# Shaping a minibinder against a mosquito cytochrome P450

A phenylalanine on an accessible strand of cytochrome P450 from Anopheles atroparvus offered a binder two things at once: an aromatic ring to lean against and a backbone to pair with. An 83-residue minibinder was modelled on the surface around it.

The target sequence: MHAVLTHPDCLGNDTTAHGISNICLFLAMYPEIQEKVYQEVMEVFPDTTQEITSEDLKQLCYMERVIMEGLRLAPSVPNIARQSQKDVEVADLLIPKDTLILMSIFAMHRRPDIWGTDADVFDPDRFLPERSVGRNTHAFMPFSAGSRNCIGNRYALLSMKIMLMTLVRRFRFQTNLKMNDLRFMFNTTLLTESDIEVFIERRY

The starting binder: MEREKDEDGKVVAEVDPRRLYDPKRKRHLLVVHVKLSPDAKEPIIVHISYKFVNSDRPISFDVFIDPLGSGSGNGNVYIIIPQ

Computed backbone of the complex, before any changes:
């Protein structure tokens, strides 16, 4: 039985829900990666009735890399937005006071000098510690347009692990879409321009 | 330079992309300047497409600008895309 995942409201949070929906789409595009996530979940949580602790969630290391890579390609907040409070010089350009300035996080997450020439490829292993050495800390902003709220970021990550674990344990996601089929539109959150089809089948 | 028009043919925004070099960071920026007409009332969609050096695939996205709630006090919006 296949079902179309078209409604993120069952996930309960507009930025976290959009993030999880996008990650499920990427897992559907990359079934080998989805299977690795499933196997990690079953290894850490073999009993579906067992209590979920934060210490157990820390063991979901591959899932964490999947979440980070998903947020790299589809950041929930795609721009830093600021109104200039005085004239601002950018290169040889003078931007007057009271101007809206948008810095694209979406583009920063695709810089090939930071991420490689395959920056548009979904590859969780780019977040392995040995591949992260020397990476500019401003190059990756998955949860906030300039916010440094560490408590909120950790909570968001834990919430995403719980949601994704629950979904991947129960369902297999499938799609005919490829990365080149996606069009992104920004306002306050990252959206796709057209309906996204992901097929869902029960694993059990 | 691109001019956006309403259904009556009146210009409601001017869109001017430029490539700049930032000597402090030693990198190029793609800067898209949008100047909103004081008469603009409807949302404007700016379609941005660009390529990094050594990439053969364009990256594209749309930016939605609501002139009535944009956060621009002077009608200017700058979209900065690091290269």
């Amino acid at each position: 039985m296949h079902a179309v995942l078209t409604h993120p409201d069952c996930l309960g949070n507009d930025t976290t829900a959009h993030g999880i929906s996008n990650i499920c789409l990427f897992l559907a595009m990359y079934p080998e990666i989805q299977e690795k996530v499933y196997q990690e979940v079953m290894e850490v949580f073999p009993d579906t009735t067992q209590e979920i602790t934060s210490e157990d969630l820390k063991q979901l290391c591959y899932m964490e890399r999947v979440i980070m890579e998903g947020l790299r390609l589809a950041p929930s907040v795609p721009n830093i937005a600021r109104q200039s409070q005085k004239d601002v010089e950018v290169a040889d350009l003078l931007i007057p006071k009271d101007t809206l300035i948008l810095m694209s996080i979406f583009a920063m997450h695709r810089r090939p000098d930071i991420w490689g020439t395959d920056a548009d490829v979904f590859d969780p292993d780019r977040f392995l510690p040995e591949r992260s050495v020397g990476r500019n800390t401003h190059a990756f902003m998955p949860f906030s347009a300039g916010s440094r709220n560490c408590i909120g970021n950790r909570y968001a990550l834990l919430s995403m692990k719980i949601m994704l674990m629950t979904l991947v344990r129960r369902f297999r996601f499938q799609t005919n879409l490829k990365m080149n089929d996606l069009r992104f539109m920004f306002n306050t959150t990252l959206l796709t321009e057209s309906d996204i089809e992901v097929f869902i089948e029960r694993r059990y | 330079m691109e001019r956006e028009k309403d259904e009556d043919g009146k210009v409601v925004a001017e869109v001017d992309p430029r490539r700049l070099y930032d000597p402090k960071r030693k990198r190029h920026l793609l800067v898209v300047h949008v100047k909103l007409s004081p008469d603009a009332k409807e949302p404007i969609i700016v379609h941005i497409s660009y390529k990094f050096v050594n990439s053969d695939r364009p990256i594209s996205f749309d930016v939605f600008i609501d002139p009535l709630g944009s956060g621009s006090g002077n009608g200017n919006v700058y979209i900065i895309i690091p290269q």

That phenylalanine was the target's Phe186. One binder strand paired with it and Phe184, while another ran along target Leu100, Leu102 and Ser104. Below, residues numbered 83 or higher are the target's, and lower numbers are the binder's unless marked.

A script made each candidate by mutating the template, the best design so far. All structures and binding effects here are a prediction model's presumably sensible guesses, and none was measured.

## D62Y and N76S

D62Y with N76S was predicted to be severely damaging. Both strand positions kept their backbone hydrogen bonds, and Tyr62 added contact with target Arg183. The contacts did not explain so large a drop.

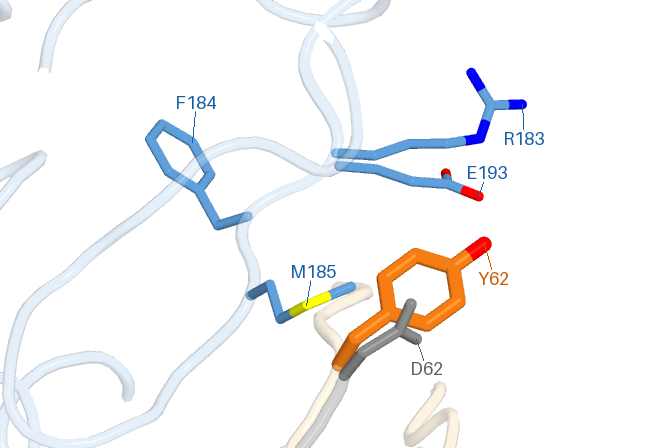
D62Y beside target Arg183, Met185 and Glu193, with the old side chain gray, the new one orange and target residues blue. Throughout, dashed lines are the polar contacts of just the one model drawn; the text follows the consensus of the predictions, so the two can differ.

## R27Y and I59P

The calculation disfavored R27Y with I59P. Tyr27 lost arginine's salt bridge to target Asp113, and Pro59 gave up isoleucine's contact with Arg110. Proline also tends to disturb strands, so either mutation could have contributed.

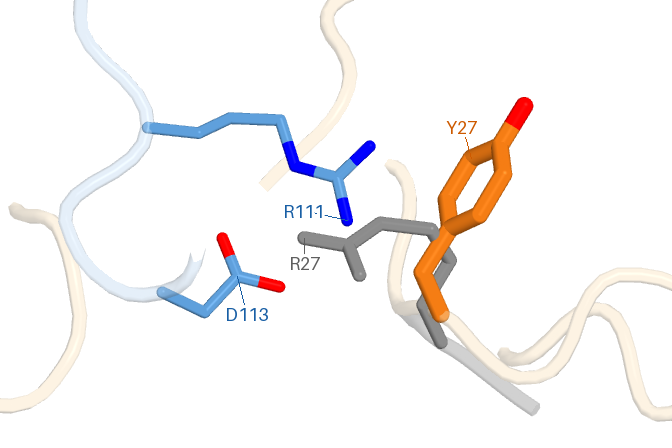
R27Y near target Arg111 and Asp113.

## D62G and F64W

D62G and F64W were predicted to be tolerated. Both positions stopped touching target Met185, which the binder's Ile45 picked up. Their backbone bonds to Phe184 and Phe186 survived, suggesting that strand pairing mattered more than these particular side chains.

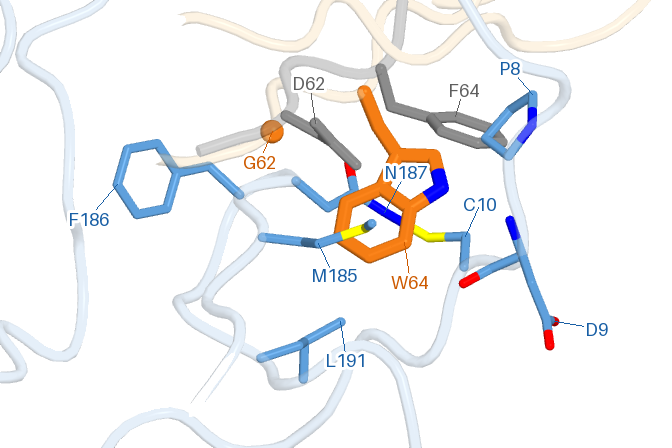
F64W and D62G with target Met185, Phe186 and Asn187.

## V31F and G73L

V31F plus G73L left predicted binding about level. Phe31 reached target Val90, Ala91 and Leu93, where valine had only grazed Leu93, and Leu73, in a loop, settled against Gln83 and Asp98. The extra contact brought no evident benefit.

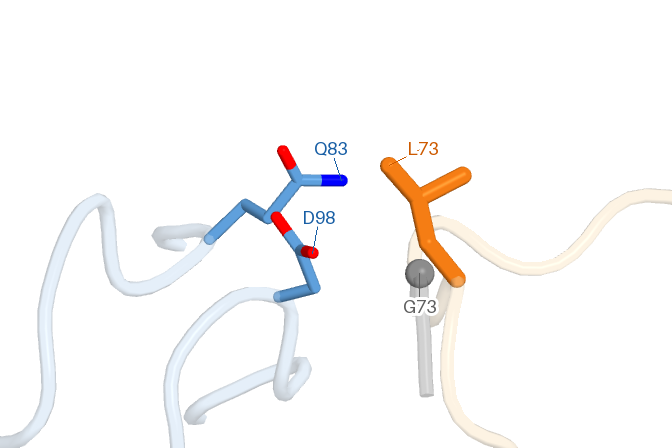
G73L beside target Gln83 and Asp98.

## V31A, F64S and Y78E

The calculation was indifferent to V31A, F64S and Y78E together. Ala31 stayed peripheral, Ser64 let go of target Asn187, and Glu78 lost Leu93. Positions 64 and 78 kept their backbone bonds, which may be why both rings could be spared.

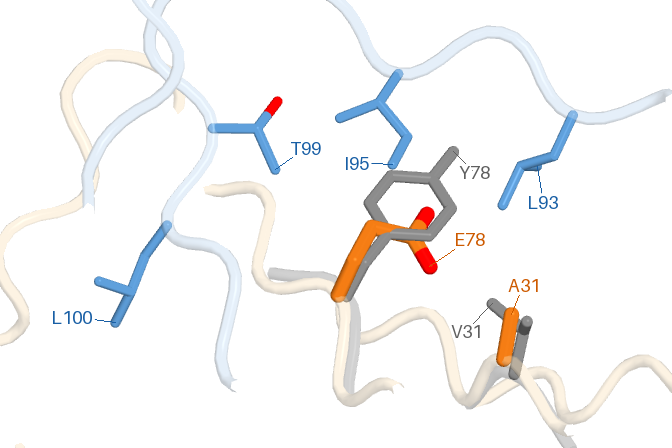
Y78E and V31A near target Leu93, Ile95 and Thr99.

## Y21W, F61W and S70Q

With Y21W, F61W and S70Q, the candidate was less likely to bind, by the model. Positions 21 and 70 remained marginal. Trp61 kept target Phe106 and Phe186 but lost Phe184, so the larger ring perhaps fitted this aromatic cluster poorly, though it was not tested alone.

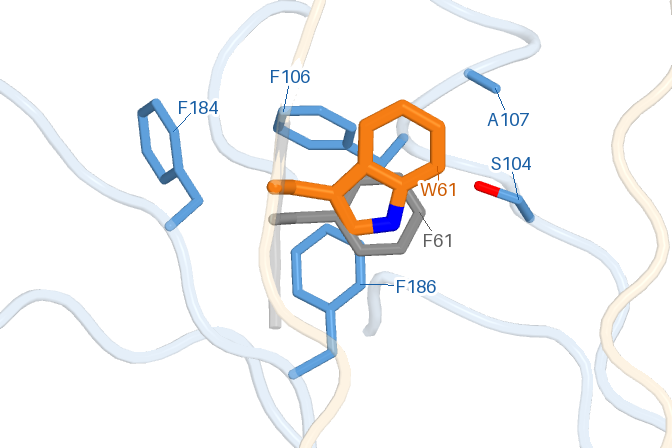
F61W among target Phe106, Phe184 and Phe186.

## R27H and V53I

R27H with V53I was predicted to be tolerated. Position 53 stayed clear of the target, while His27 lost the Asp113 salt bridge and only brushed Arg111. Relief from having two positive charges close together may have offset that loss.

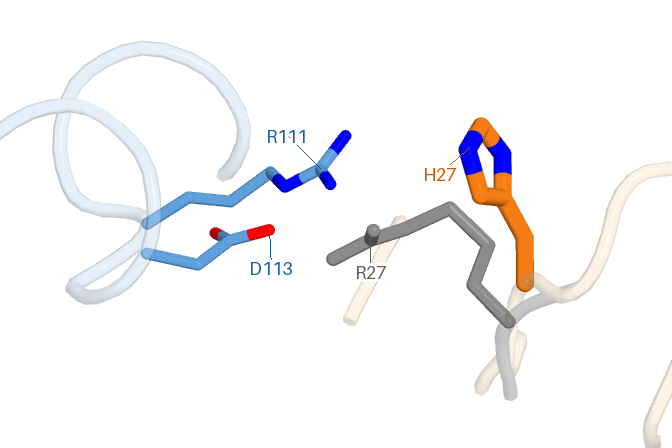
R27H near target Arg111 and Asp113.

## R27S and N74A

Predicted binding was weaker with R27S and N74A. Ser27 shed the same contacts as the tolerated histidine, which cast suspicion on position 74. There, asparagine had hydrogen-bonded to target Thr99 and the backbones of Lys97 and Asp98. Alanine kept none of these bonds, and neighboring Gly71 and Gly73 lost theirs too.

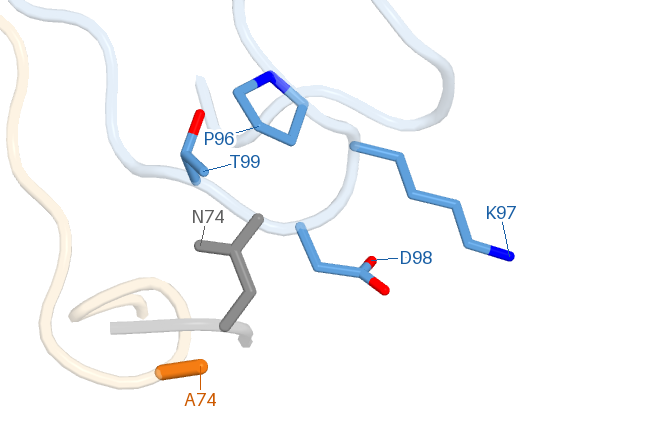
N74A beside target Lys97, Asp98 and Thr99.

## I59Y, D62R and P82E

I59Y, D62R and P82E were predicted to be advantageous, and this candidate replaced the starting design as the template. Tyr59 retained contact with target Arg110 and added a hydrogen bond to Asp120. Arg62 kept the strand pairing and formed a salt bridge with Glu193, which aspartate could not do. Glu82 lay against Met108, as proline had, and paired with Arg111.

Each mutation gave a charged target residue a suitable partner, a plausible source of the gain, although none could be credited alone.

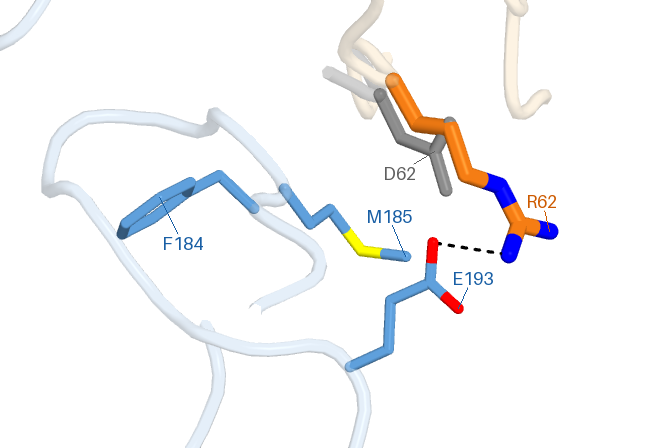
D62R with target Phe184, Met185 and Glu193.

## R27N and L29A

R27N with L29A was disfavored by the calculation. Asn27 lost the bridge to target Asp113, Ala29 lost a faint touch on Val90, and the binder's Leu20 slipped off Ala91. Since histidine had managed without that bridge, trimming Leu29 may have contributed.

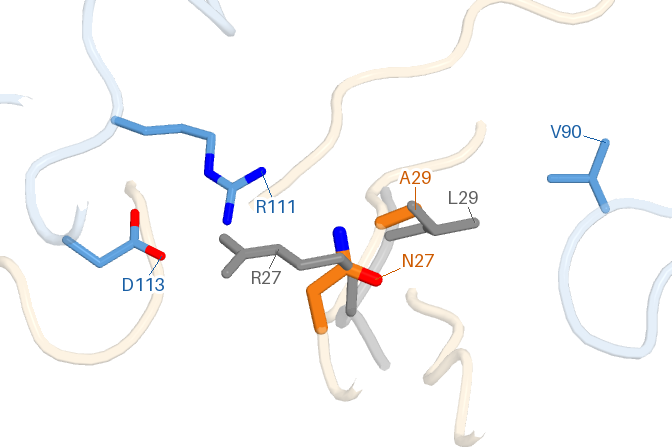
R27N and L29A with target Val90, Arg111 and Asp113.

## D22E and F52Q

D22E plus F52Q was predicted to be damaging. Glu22 added a hydrogen bond to the backbone of target Ala91. The Phe52 ring had spread across Ala107, Arg110, Arg111 and Pro112, whereas glutamine only touched Pro112 and bonded to the Arg110 backbone. The binder's Arg27 also disengaged. New hydrogen bonds apparently could not replace the broad packing.

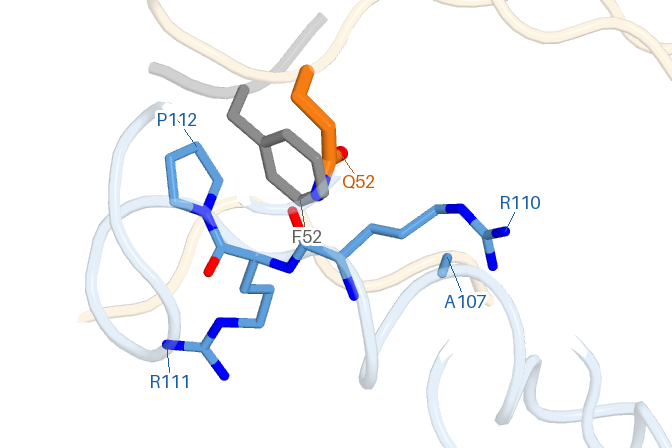
F52Q beside target Ala107, Arg110, Arg111 and Pro112.

## L20F and S70A

L20F and S70A made little difference to predicted binding. Phe20 held target Leu93 but lost Ala91, and position 70 still only skimmed Leu100. Another hydrophobic side chain seemed adequate at position 20.

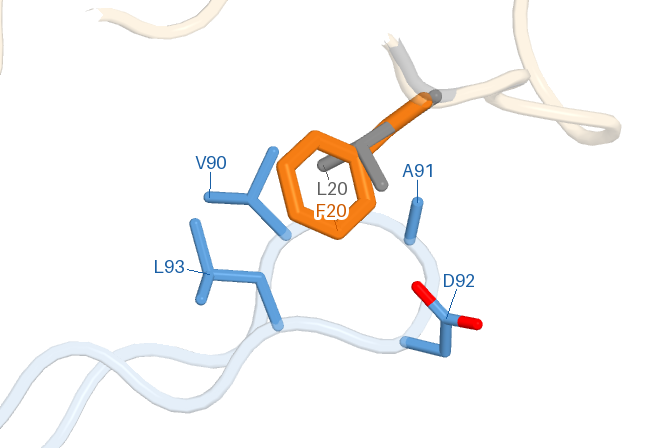
L20F near target Ala91 and Leu93.

## N74S, Y78W and E82R

Predicted binding was far weaker with N74S, Y78W and E82R. Ser74 reduced asparagine's network to a bond with the backbone of target Asp98. Arg82 lost the salt bridge to Arg111, whose charge it now shared. Trp78 gained Pro96 and Ile101, but the polar losses probably outweighed any benefit.

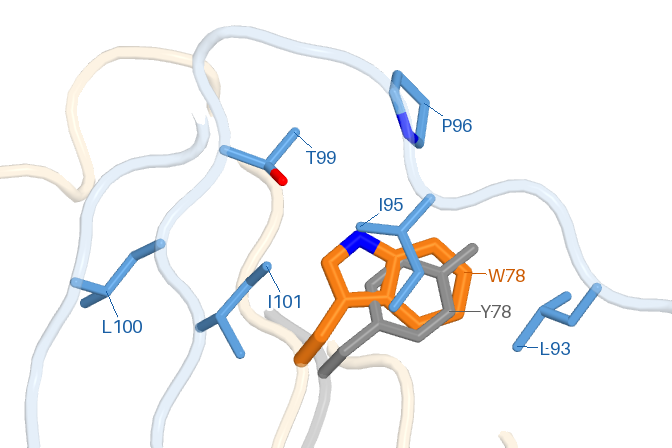
Y78W among target Leu93, Ile95, Pro96 and Ile101.

## R18K and R62N

R18K with R62N was about as likely to bind as the template, by the model. Position 18 lost only glancing contacts. Asn62 exchanged the salt bridge with target Glu193 for a hydrogen bond, suggesting that a neutral polar partner could serve there.

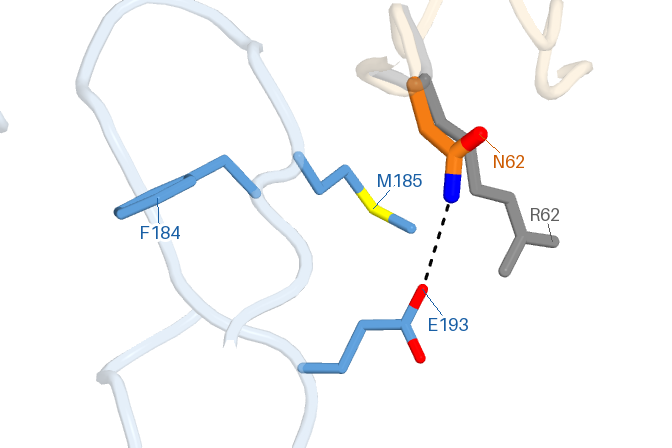
R62N with target Met185 and Glu193.

## L20F, F61L and G73A

L20F, F61L and G73A were predicted to be tolerated. Phe20 again lost target Ala91, and Ala73 added contact with Asp98. Leu61 kept Phe186 and regained Phe106, so this hydrophobic position apparently did not require a ring.

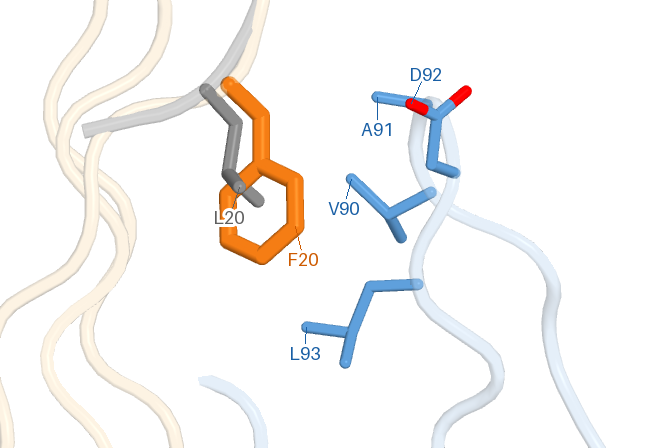
L20F beside target Val90, Ala91, Asp92 and Leu93.

## L20Q, K24L and N74H

The calculation disfavored L20Q, K24L and N74H. Polar Gln20 withdrew from the nonpolar target pair Ala91 and Leu93, while position 24 stayed out of contact. His74 rested against Asp98 without asparagine's hydrogen bonds. Either loss could have been responsible.

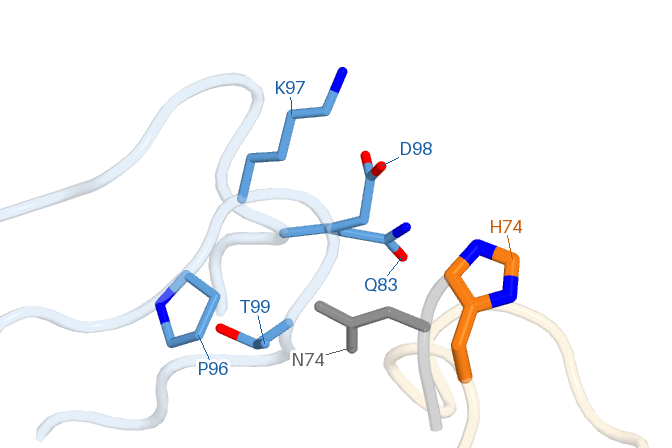
N74H near target Lys97, Asp98 and Thr99.

## V63Q and G73K

Predicted binding was stronger with V63Q and G73K, and both entered the template. Val63 had scarcely reached target Leu102 and Phe186. The longer glutamine lay against both and hydrogen-bonded to the target's Asn79 and the Phe186 backbone.

Lys73 kept glycine's backbone bond to Asp98 and added packing against that residue and Gln83. Leucine had made similar contacts without a gain, which hinted at Gln63, though lysine's charge may also have suited the acidic Asp98.

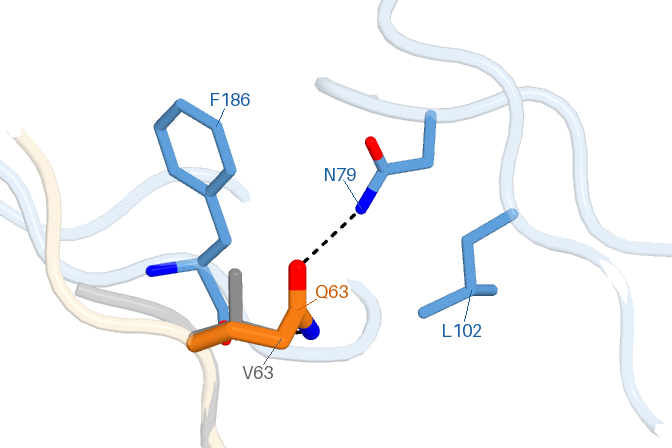
V63Q with target Asn79, Leu102 and Phe186.

## R62H, F64I and N76P

R62H, F64I and N76P were neutral in the calculation, so the template stood. His62 replaced the salt bridge to target Glu193 with a hydrogen bond, and Ile64 added Met185. Pro76, which has no backbone NH, lost the bond to Leu100, and the adjacent loop released its bonds from positions 71 and 73. The contacts did not reveal why these losses cost so little.

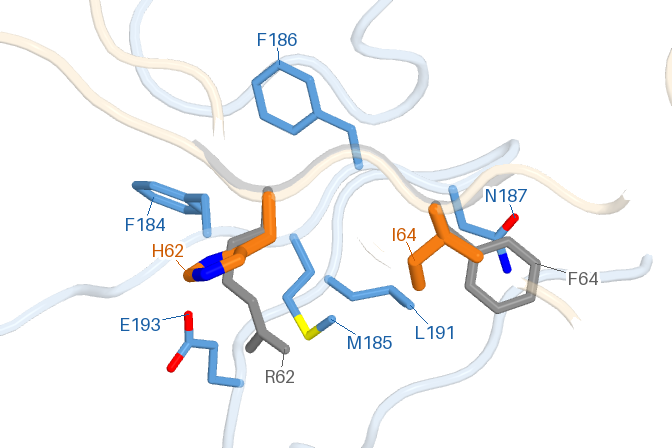
R62H and F64I beside target Met185, Phe186, Asn187 and Glu193.

## The resulting design

The best design overall carried I59Y, D62R, V63Q, G73K and P82E. It was more likely to bind than the start, by the model, and its interface was predicted with confidence.

Its sequence: MEREKDEDGKVVAEVDPRRLYDPKRKRHLLVVHVKLSPDAKEPIIVHISYKFVNSDRPYSFRQFIDPLGSGSKNGNVYIIIEQ

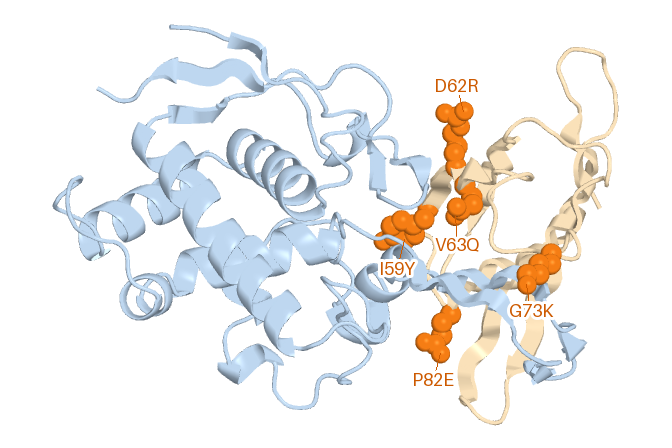
The final complex, with the target pale blue, the binder pale orange and side chains that differ from the start as orange spheres.

## What this target wanted

The predictions favored a binder built on backbone pairing, with positions 62 and 64 along target Phe184 and Phe186, and positions 78 and 80 along Leu100, Leu102 and Ser104. Side chains at 64 and 78 could vary considerably. Hydrophobic packing was best kept with phenylalanine at 52 and leucine or phenylalanine at 20 and 61.

The predicted gains came in groups, from side chains that reached polar partners: Tyr59 to target Asp120, Arg62 to Glu193 and Glu82 to Arg111, then Gln63 to target Asn79 with Lys73 beside Asp98. Asparagine or histidine could stand in at 62. Asn74 looked worth preserving, since every candidate that replaced it was disfavored.

The calculations also argued against glutamine at 20 or 52, proline at 59, tryptophan at 61, arginine at 82, and the pairs D62Y with N76S and R27N with L29A. Because mutations always came together, the blame on any single one remained an inference.